# Substitutions in an antibody Fv directed against RsfS

The target was the ribosomal silencing factor RsfS from Bacillota, a protein that hinders the joining of ribosomal subunits. The site spanned a strand surface, its neighboring loops and a helical region near the C-terminus. All structures and binding outcomes described here were computed, and none was measured.

Target sequence: MEDKVQLIVKACEDKIGKDIKIIELEKGRAIADYFIIVTGNTPNQTQAIADEVEKVAMENEIEVFSKEGYRDGNWILVDLGDIILHVFTPEFREYYDLERLWSK

Starting Fv, heavy and light chains: VH: EVQLQQSGAELVKPGASVKISCKASGYTFTSFNMNWVKQSRGKSLEWIGYINPKDGDTNYNQRFKGKATLTVDKSSSTAYIQLNSLTSEDSAVYYCARGTHAGPFGLDYWGQGTSVTVSS VL: DIVMTQTTSSLSASLGDRVTISCRASQDIDKVLNWYQQKPDGTVKLLLYYVRKRRSGVPSRFSGSGSGTDYSLTISNLEPEDIATYYCQQTLSDPFTFGGGTKLEIK

Folding the sequences together gives this model.
């Protein structure tokens, strides 16, 4: 699990993702174990981050269950099963504030 | 393509039990919670609960404890709801609906619904 | 339990119109709010989750807004396929409760 999280974090860093936050979810609340939250400054950069994560996931036999919001690029959700990646532009990250809601 | 196919309509007498099936296809059954939702005629939707098909763990709306029992059969990718001690108040359409991996973000695929009619 | 209220139970509008469906929570639900469409044949689809995030394949004419206790679904440029009942749902805390629904009819 920690190795998967670090692979995804590295993929985000390789595309200059900012302010990466890892949130461990409470058991029973969701099937996923972690959220990874990252900022891309523009929709093009959020798309590039999501693309790199998807590529790294495929290279490491991590299933990508879905990718939502890619076209708009303001909040891209990449469902990796036990890890959910959230790629936000700064304005959308502040608006949704998932860190506050889902952090213990 | 994700599909949830529910068993057919039930006409039952008061006091009886009924078991509704929901067969999943097009995805890994054990990777998503299965939810059940009740819709009475002219009334809103009521969340009954969910079951984690990997380990059978359940979470029930308190209003349905003792009324509903959720189970799964992993080998057939099928979820079940059993309703006990039926009364006319239990007459409704019952839906199975798949939860997302991120927990409470919504019920992304729904079965077609199963009508249960309890008549004397 | 968190009570979700849709005060408008039915709505009539013309093709091409813009309509807004309201949903109020009895307490702050921190934007953990979903919208569903139920067609007349009983088919249910998730439209939006987390207030504004659109499910894949949902047309952009469906949009959401709100925070705290007050939320809304806006449908612009109404089409015949939009005849349905629309439900909000909070999934912040158990039990996950739904609004009473708003039936949309097109004149």

Numbering runs sequentially along each chain. Each variant was made from, and compared with, the best design up to that point, called the working design.

## Heavy CDR3 and the light-chain periphery

Variant 1 changed heavy Ala102 to Phe, Gly103 to Asp and Pro104 to Thr. Ala102 had rested against target Phe35 and Pro104 against target Trp102, while Gly103 only grazed target Arg29 and Ala30. This binder was predicted to outbind the starting Fv and became the working design. Heavy Phe102 reached target Leu25, Ala30, Phe35 and Trp102, Asp103 formed a salt bridge with target Arg29, and Thr104 kept the tryptophan contact. Nonpolar burial and charge pairing may both have helped.

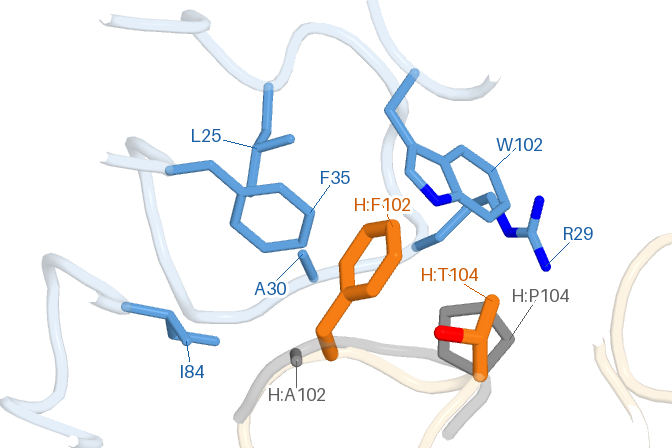
Heavy Ala102 to Phe and Pro104 to Thr near target Arg29, Phe35 and Trp102, with old side chains gray, new ones orange and target residues blue. Each close-up shows one of several predicted models, with close polar atoms joined by dashes; the text counts only contacts that most of the models share.

Variant 2 changed light Lys31 to Pro, Arg52 to Leu and Leu92 to Pro. Lys31 had hydrogen-bonded to the backbone of target Tyr95, Arg52 lay against target Phe92, and the Leu92 backbone bonded to target Arg29. The set was predicted to be affinity-reducing. Light Pro31 and Leu52 met target Tyr96, but both hydrogen bonds vanished, as did the salt bridge from light Asp30 to target Arg100. The rigid prolines may have distorted their loops.

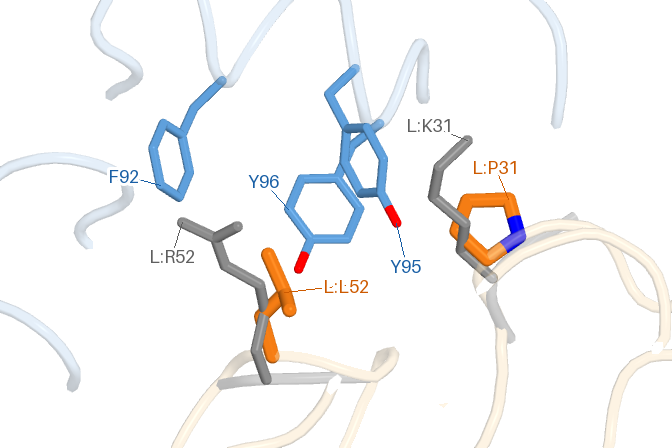
Light Lys31 to Pro and Arg52 to Leu beside target Phe92, Tyr95 and Tyr96.

Variant 3 changed light Ser56, which brushed target Lys67 and Glu68, to Tyr. Modeling suggested a large loss of affinity. The tyrosine found no stable partner, and the Fv shifted, losing heavy-chain contacts with target Ile31, Ala32 and Phe65. The ring was probably too bulky for this edge.

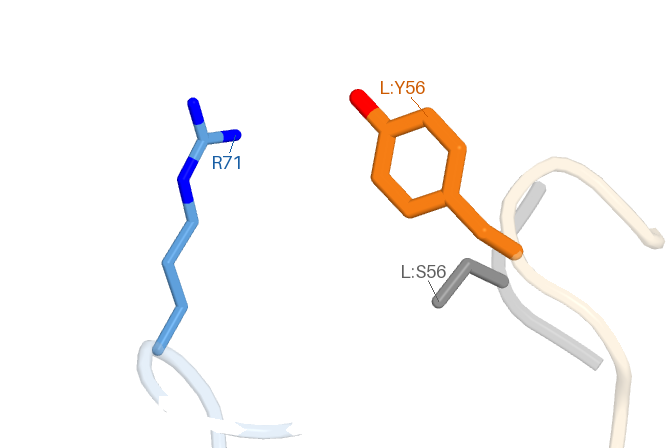
Light Ser56 to Tyr near target Arg71, with the old binder overlaid on the new pose.

Variant 4 changed heavy Phe105, seated against target Phe35, Leu77 and Ile84, to Ser. This binder was predicted to fall far below the working design. Serine made no lasting contact, the pose moved, and heavy Phe102 lost most of its partners. A small polar residue apparently could not cover this hydrophobic patch.

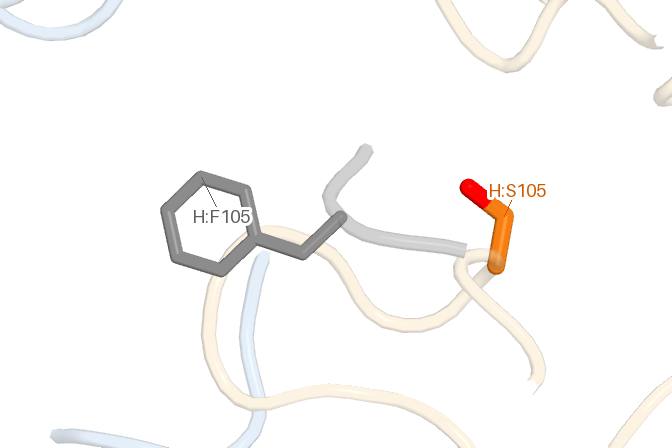
Heavy Phe105 to Ser, with the old binder overlaid on the new pose and no target residue close enough to draw.

## Contacts with the target's loops and helical region

Variant 5 changed heavy Tyr50 to Trp, light Lys31 to Arg and light Leu92 to Phe. The original residues had hydrogen-bonded to target Gly28, Tyr95 and Arg29, respectively. The combination was computed to be affinity-reducing. Light Phe92 preserved its backbone bond, but the other two bonds were lost, and light Arg31 approached target Arg100. The missing bonds and like-charge repulsion were both plausible causes.

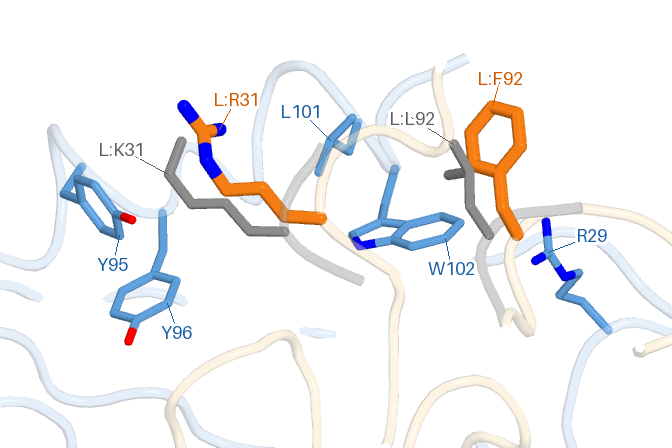
Light Lys31 to Arg and Leu92 to Phe near target Arg29, Tyr95, Tyr96 and Trp102.

Variant 6 changed heavy Asn33 to His, light Lys31 to Arg and light Tyr50 to Ser. Asn33 had touched target Ile31 and Lys31 target Tyr95, while Tyr50 nestled among target Trp75, Tyr96 and Leu98 and hydrogen-bonded to Trp102. Modeling suggested that affinity dropped sharply. No reliable complex was obtained, so blame could not be assigned, although removing so well-connected a ring was probably costly.

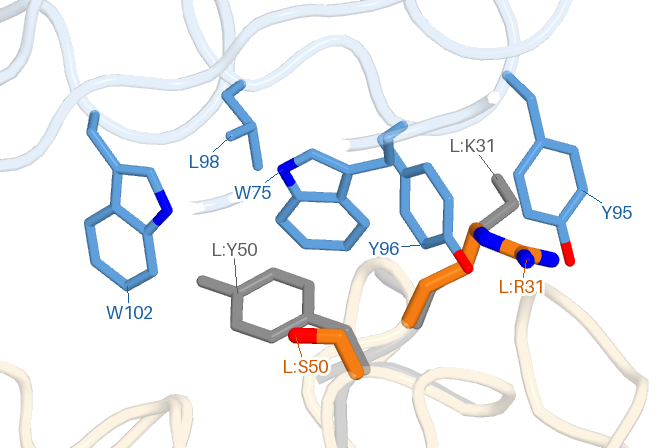
Light Tyr50 to Ser and Lys31 to Arg, overlaid on the earlier pose near target Trp75, Tyr95, Tyr96 and Leu98.

Variant 7 changed light Arg54, the salt-bridge partner of target Asp72, to His. This binder was predicted to match the working design, which was retained. Histidine only grazed target Glu68, while light Ser56 gained a hydrogen bond to that residue. The bridge was either of little value or offset by the new contacts.

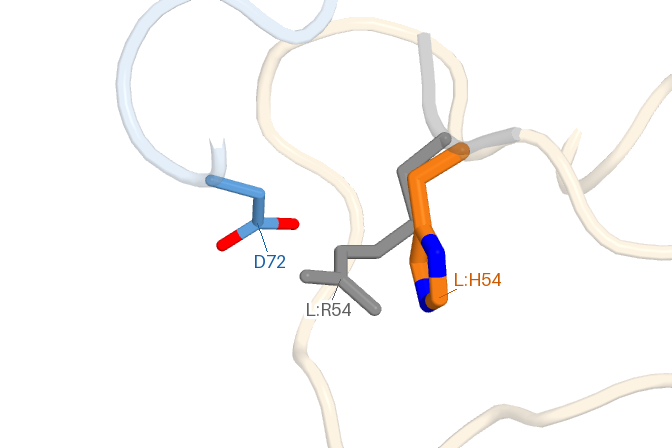
Light Arg54 to His beside target Asp72.

## The strand surface and its margins

Variant 8 changed heavy Phe105, which contacted target Phe35, Leu77 and Ile84, to Tyr. The substitution was predicted to be affinity-reducing. Tyrosine hydrogen-bonded to target His86 but kept only Leu77 of the former partners. Accommodating the hydroxyl seemingly cost more in packing than the bond returned.

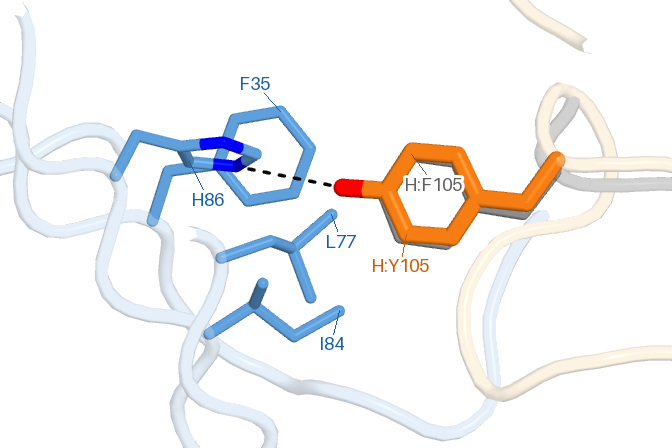
Heavy Phe105 to Tyr among target Phe35, Leu77, Ile84 and His86.

Variant 9 changed heavy Ser31 to Ile, light Arg54 to Lys and light Arg55 to Asn. Ser31 had scarcely reached target Ile31, whereas the arginines paired with target Asp72 and Glu68, respectively. Modeling suggested a large loss of affinity, and the Fv could not be placed with confidence. Since position 54 had tolerated histidine, the lost Glu68 salt bridge or the bulkier heavy residue 31 seemed likelier causes.

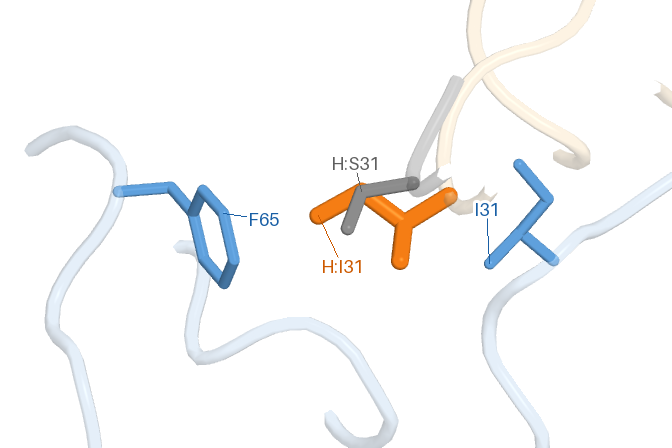
Heavy Ser31 to Ile, overlaid on the earlier pose near target Ile31 and Phe65.

Variant 10 changed heavy Ser31 to Leu, Phe102 to Gly and Asp103 to Glu. Ser31 had skimmed target Ile31, Phe102 contacted target Leu25, Ala30, Phe35 and Trp102, and Asp103 paired with target Arg29. This binder was predicted to underperform the working design by a wide margin, and its placement was uncertain. Glycine presumably emptied a nonpolar pocket and loosened the loop, though its effect was not isolated.

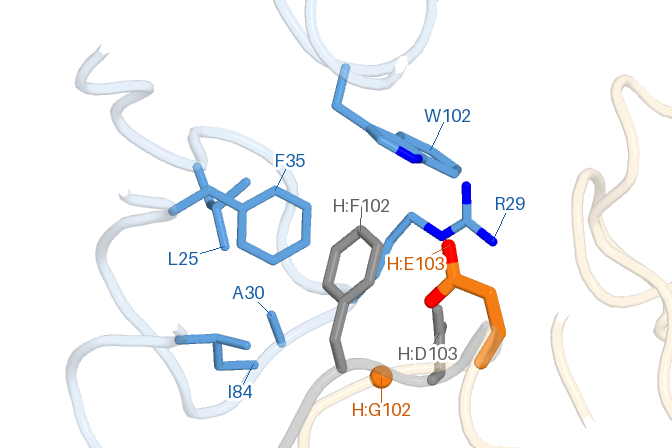
Heavy Phe102 to Gly and Asp103 to Glu, overlaid on the earlier pose near target Leu25, Arg29, Phe35 and Trp102.

Variant 11 changed heavy Thr104 to Phe, light Tyr50 to Ser and light Val51 to Ile. Thr104 had touched target Trp102, Tyr50 engaged target Trp75, Tyr96, Leu98 and Trp102, and Val51 grazed target Tyr95. The set was computed to be affinity-reducing. Light Ser50 retained only Trp75, and Ile51 added nothing. Heavy Phe104 reached target Arg29, possibly displacing heavy Asp103, whose salt bridge disappeared. Either loss could have weakened the modeled binding.

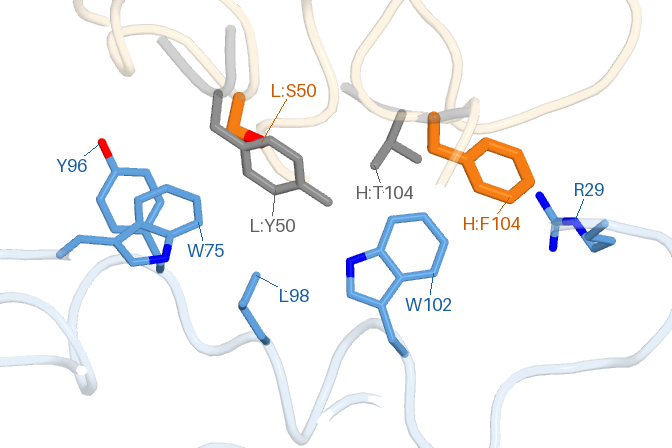
Light Tyr50 to Ser and heavy Thr104 to Phe near target Arg29, Trp75, Tyr96, Leu98 and Trp102.

Variant 12 changed heavy Phe105 to Tyr, light Arg52 to His and light Arg55 to Pro. These residues had contacted the target's hydrophobic patch, Phe92 and Glu68, respectively. Modeling suggested a steep fall in affinity, with no dependable pose. Heavy Tyr105 alone had been less damaging, implicating the light-chain substitutions, perhaps through loss of the Glu68 salt bridge.

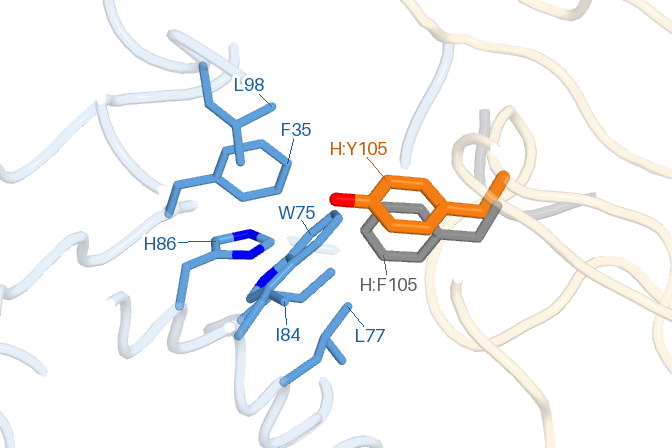
Heavy Phe105 to Tyr, overlaid on the earlier pose near target Phe35, Leu77, Ile84 and His86.

## Heavy CDR2, heavy CDR3 and adjoining light-chain loops

Variant 13 changed heavy Asn52 to Tyr, heavy Phe102 to Tyr and light Ser56 to Asn. Asn52 had lacked a stable partner, Phe102 lay among target Leu25, Ala30, Phe35 and Trp102, and Ser56 brushed target Lys67 and Glu68. This binder was predicted to outbind the working design and replaced it. Heavy Tyr52 covered target Ile31, and light Asn56 hydrogen-bonded to target Glu68 and the Lys67 backbone. Heavy Tyr102 moved onto target Phe35, Leu77 and Ile84, while heavy Phe105 left Phe35 and heavy Tyr50 lost its bond to target Gly28. The added contacts apparently outweighed these losses.

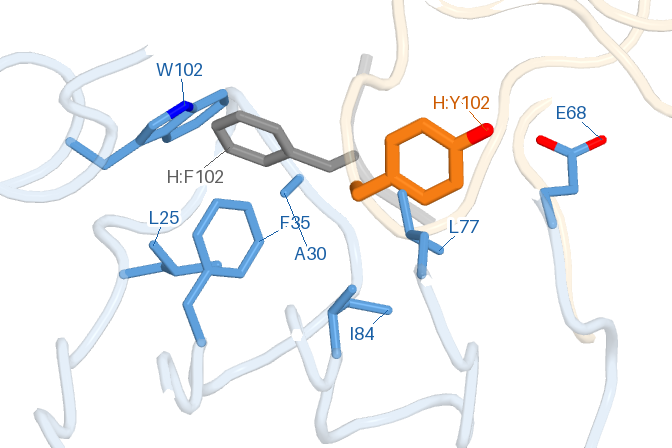
Heavy Phe102 to Tyr near target Phe35, Glu68, Leu77 and Ile84.

Variant 14 changed heavy Tyr102 to Phe, heavy Asp103 to Glu and light Asp30 to Glu. Tyr102 had occupied the hydrophobic patch, and the aspartates paired with target Arg29 and Arg100, respectively. The set was predicted to be affinity-neutral and was not carried forward. Heavy Phe102 returned to its former pocket, and Phe105 regained target Phe35 and Leu77. Light Glu30 kept its salt bridge, whereas heavy Glu103 merely leaned on Arg29. Either ring arrangement therefore seemed workable, hinting that the previous gain owed more to heavy Tyr52 or light Asn56.

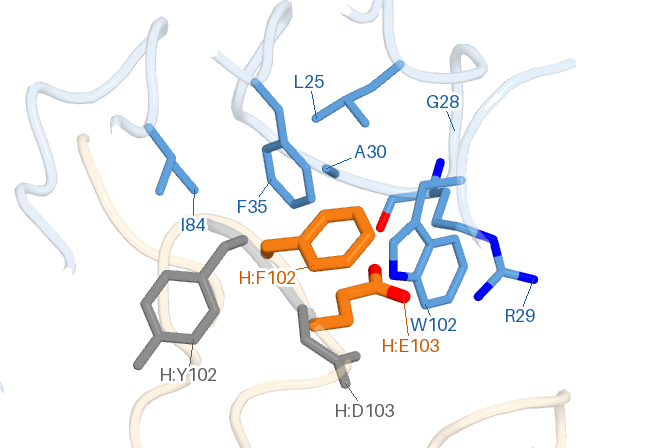
Heavy Tyr102 to Phe and Asp103 to Glu near target Leu25, Arg29, Phe35 and Trp102.

Variant 15 changed light Arg52, which lay against target Phe92 and Tyr95, to Ala. Modeling suggested that the binder gained affinity, and the substitution was kept. Alanine only grazed target Tyr96, so the contacts did not explain the gain. Removing a long, charged side chain from an aromatic surface may have eased crowding or the cost of shedding water.

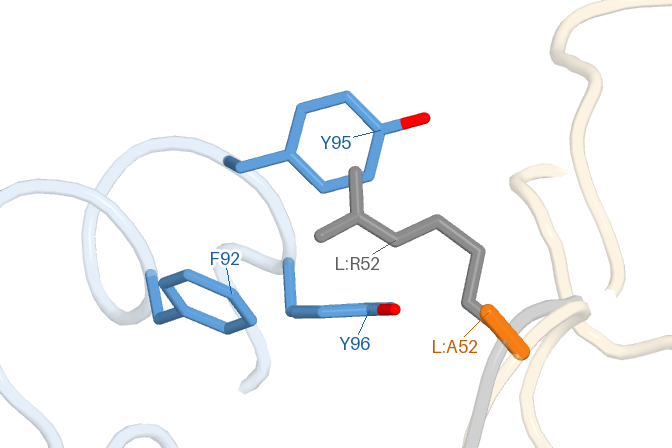
Light Arg52 to Ala beside target Phe92, Tyr95 and Tyr96.

## The interface as a whole

Variant 15 was the best design overall, with a confidently modeled interface and far better predicted binding than the starting Fv. It carried heavy Tyr52, Tyr102, Asp103 and Thr104, and light Ala52 and Asn56.

Final Fv: VH: EVQLQQSGAELVKPGASVKISCKASGYTFTSFNMNWVKQSRGKSLEWIGYIYPKDGDTNYNQRFKGKATLTVDKSSSTAYIQLNSLTSEDSAVYYCARGTHYDTFGLDYWGQGTSVTVSS VL: DIVMTQTTSSLSASLGDRVTISCRASQDIDKVLNWYQQKPDGTVKLLLYYVAKRRNGVPSRFSGSGSGTDYSLTISNLEPEDIATYYCQQTLSDPFTFGGGTKLEIK

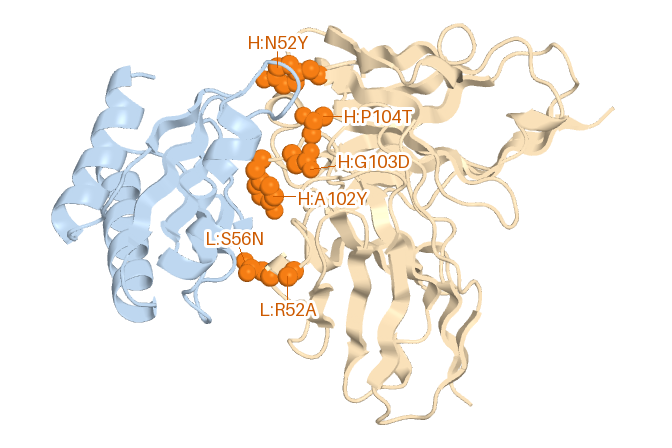
The final complex, with the target pale blue, the binder pale orange and side chains that differ from the start as orange spheres.

The predictions favored an aromatic ring on target Phe35, Leu77 and Ile84, supplied first by heavy Phe105 and finally by heavy Tyr102, which also hydrogen-bonded to target Glu68. A second ring, light Tyr50, suited the cluster of target Trp75, Tyr96, Leu98 and Trp102. Heavy Tyr52 covered target Ile31, alongside heavy His101, which bonded to that loop's backbone and to target Asp79 but was never varied.

Around this core, the models favored acidic residues at heavy 103 and light 30, facing target Arg29 and Arg100, with light Arg55 opposite target Glu68 and light Lys31 against target Tyr95. They preferred a small residue at light 52 and a compact polar one at light 56, while the salt bridge to target Asp72 appeared dispensable.

Serine or tyrosine at heavy 105 and tyrosine at light 56 each lowered predicted affinity on their own. On weaker evidence from combined substitutions, the predictions also argued against shrinking heavy 102 or light 50, enlarging heavy 31, placing arginine at light 31, and introducing prolines into the light-chain contact loops.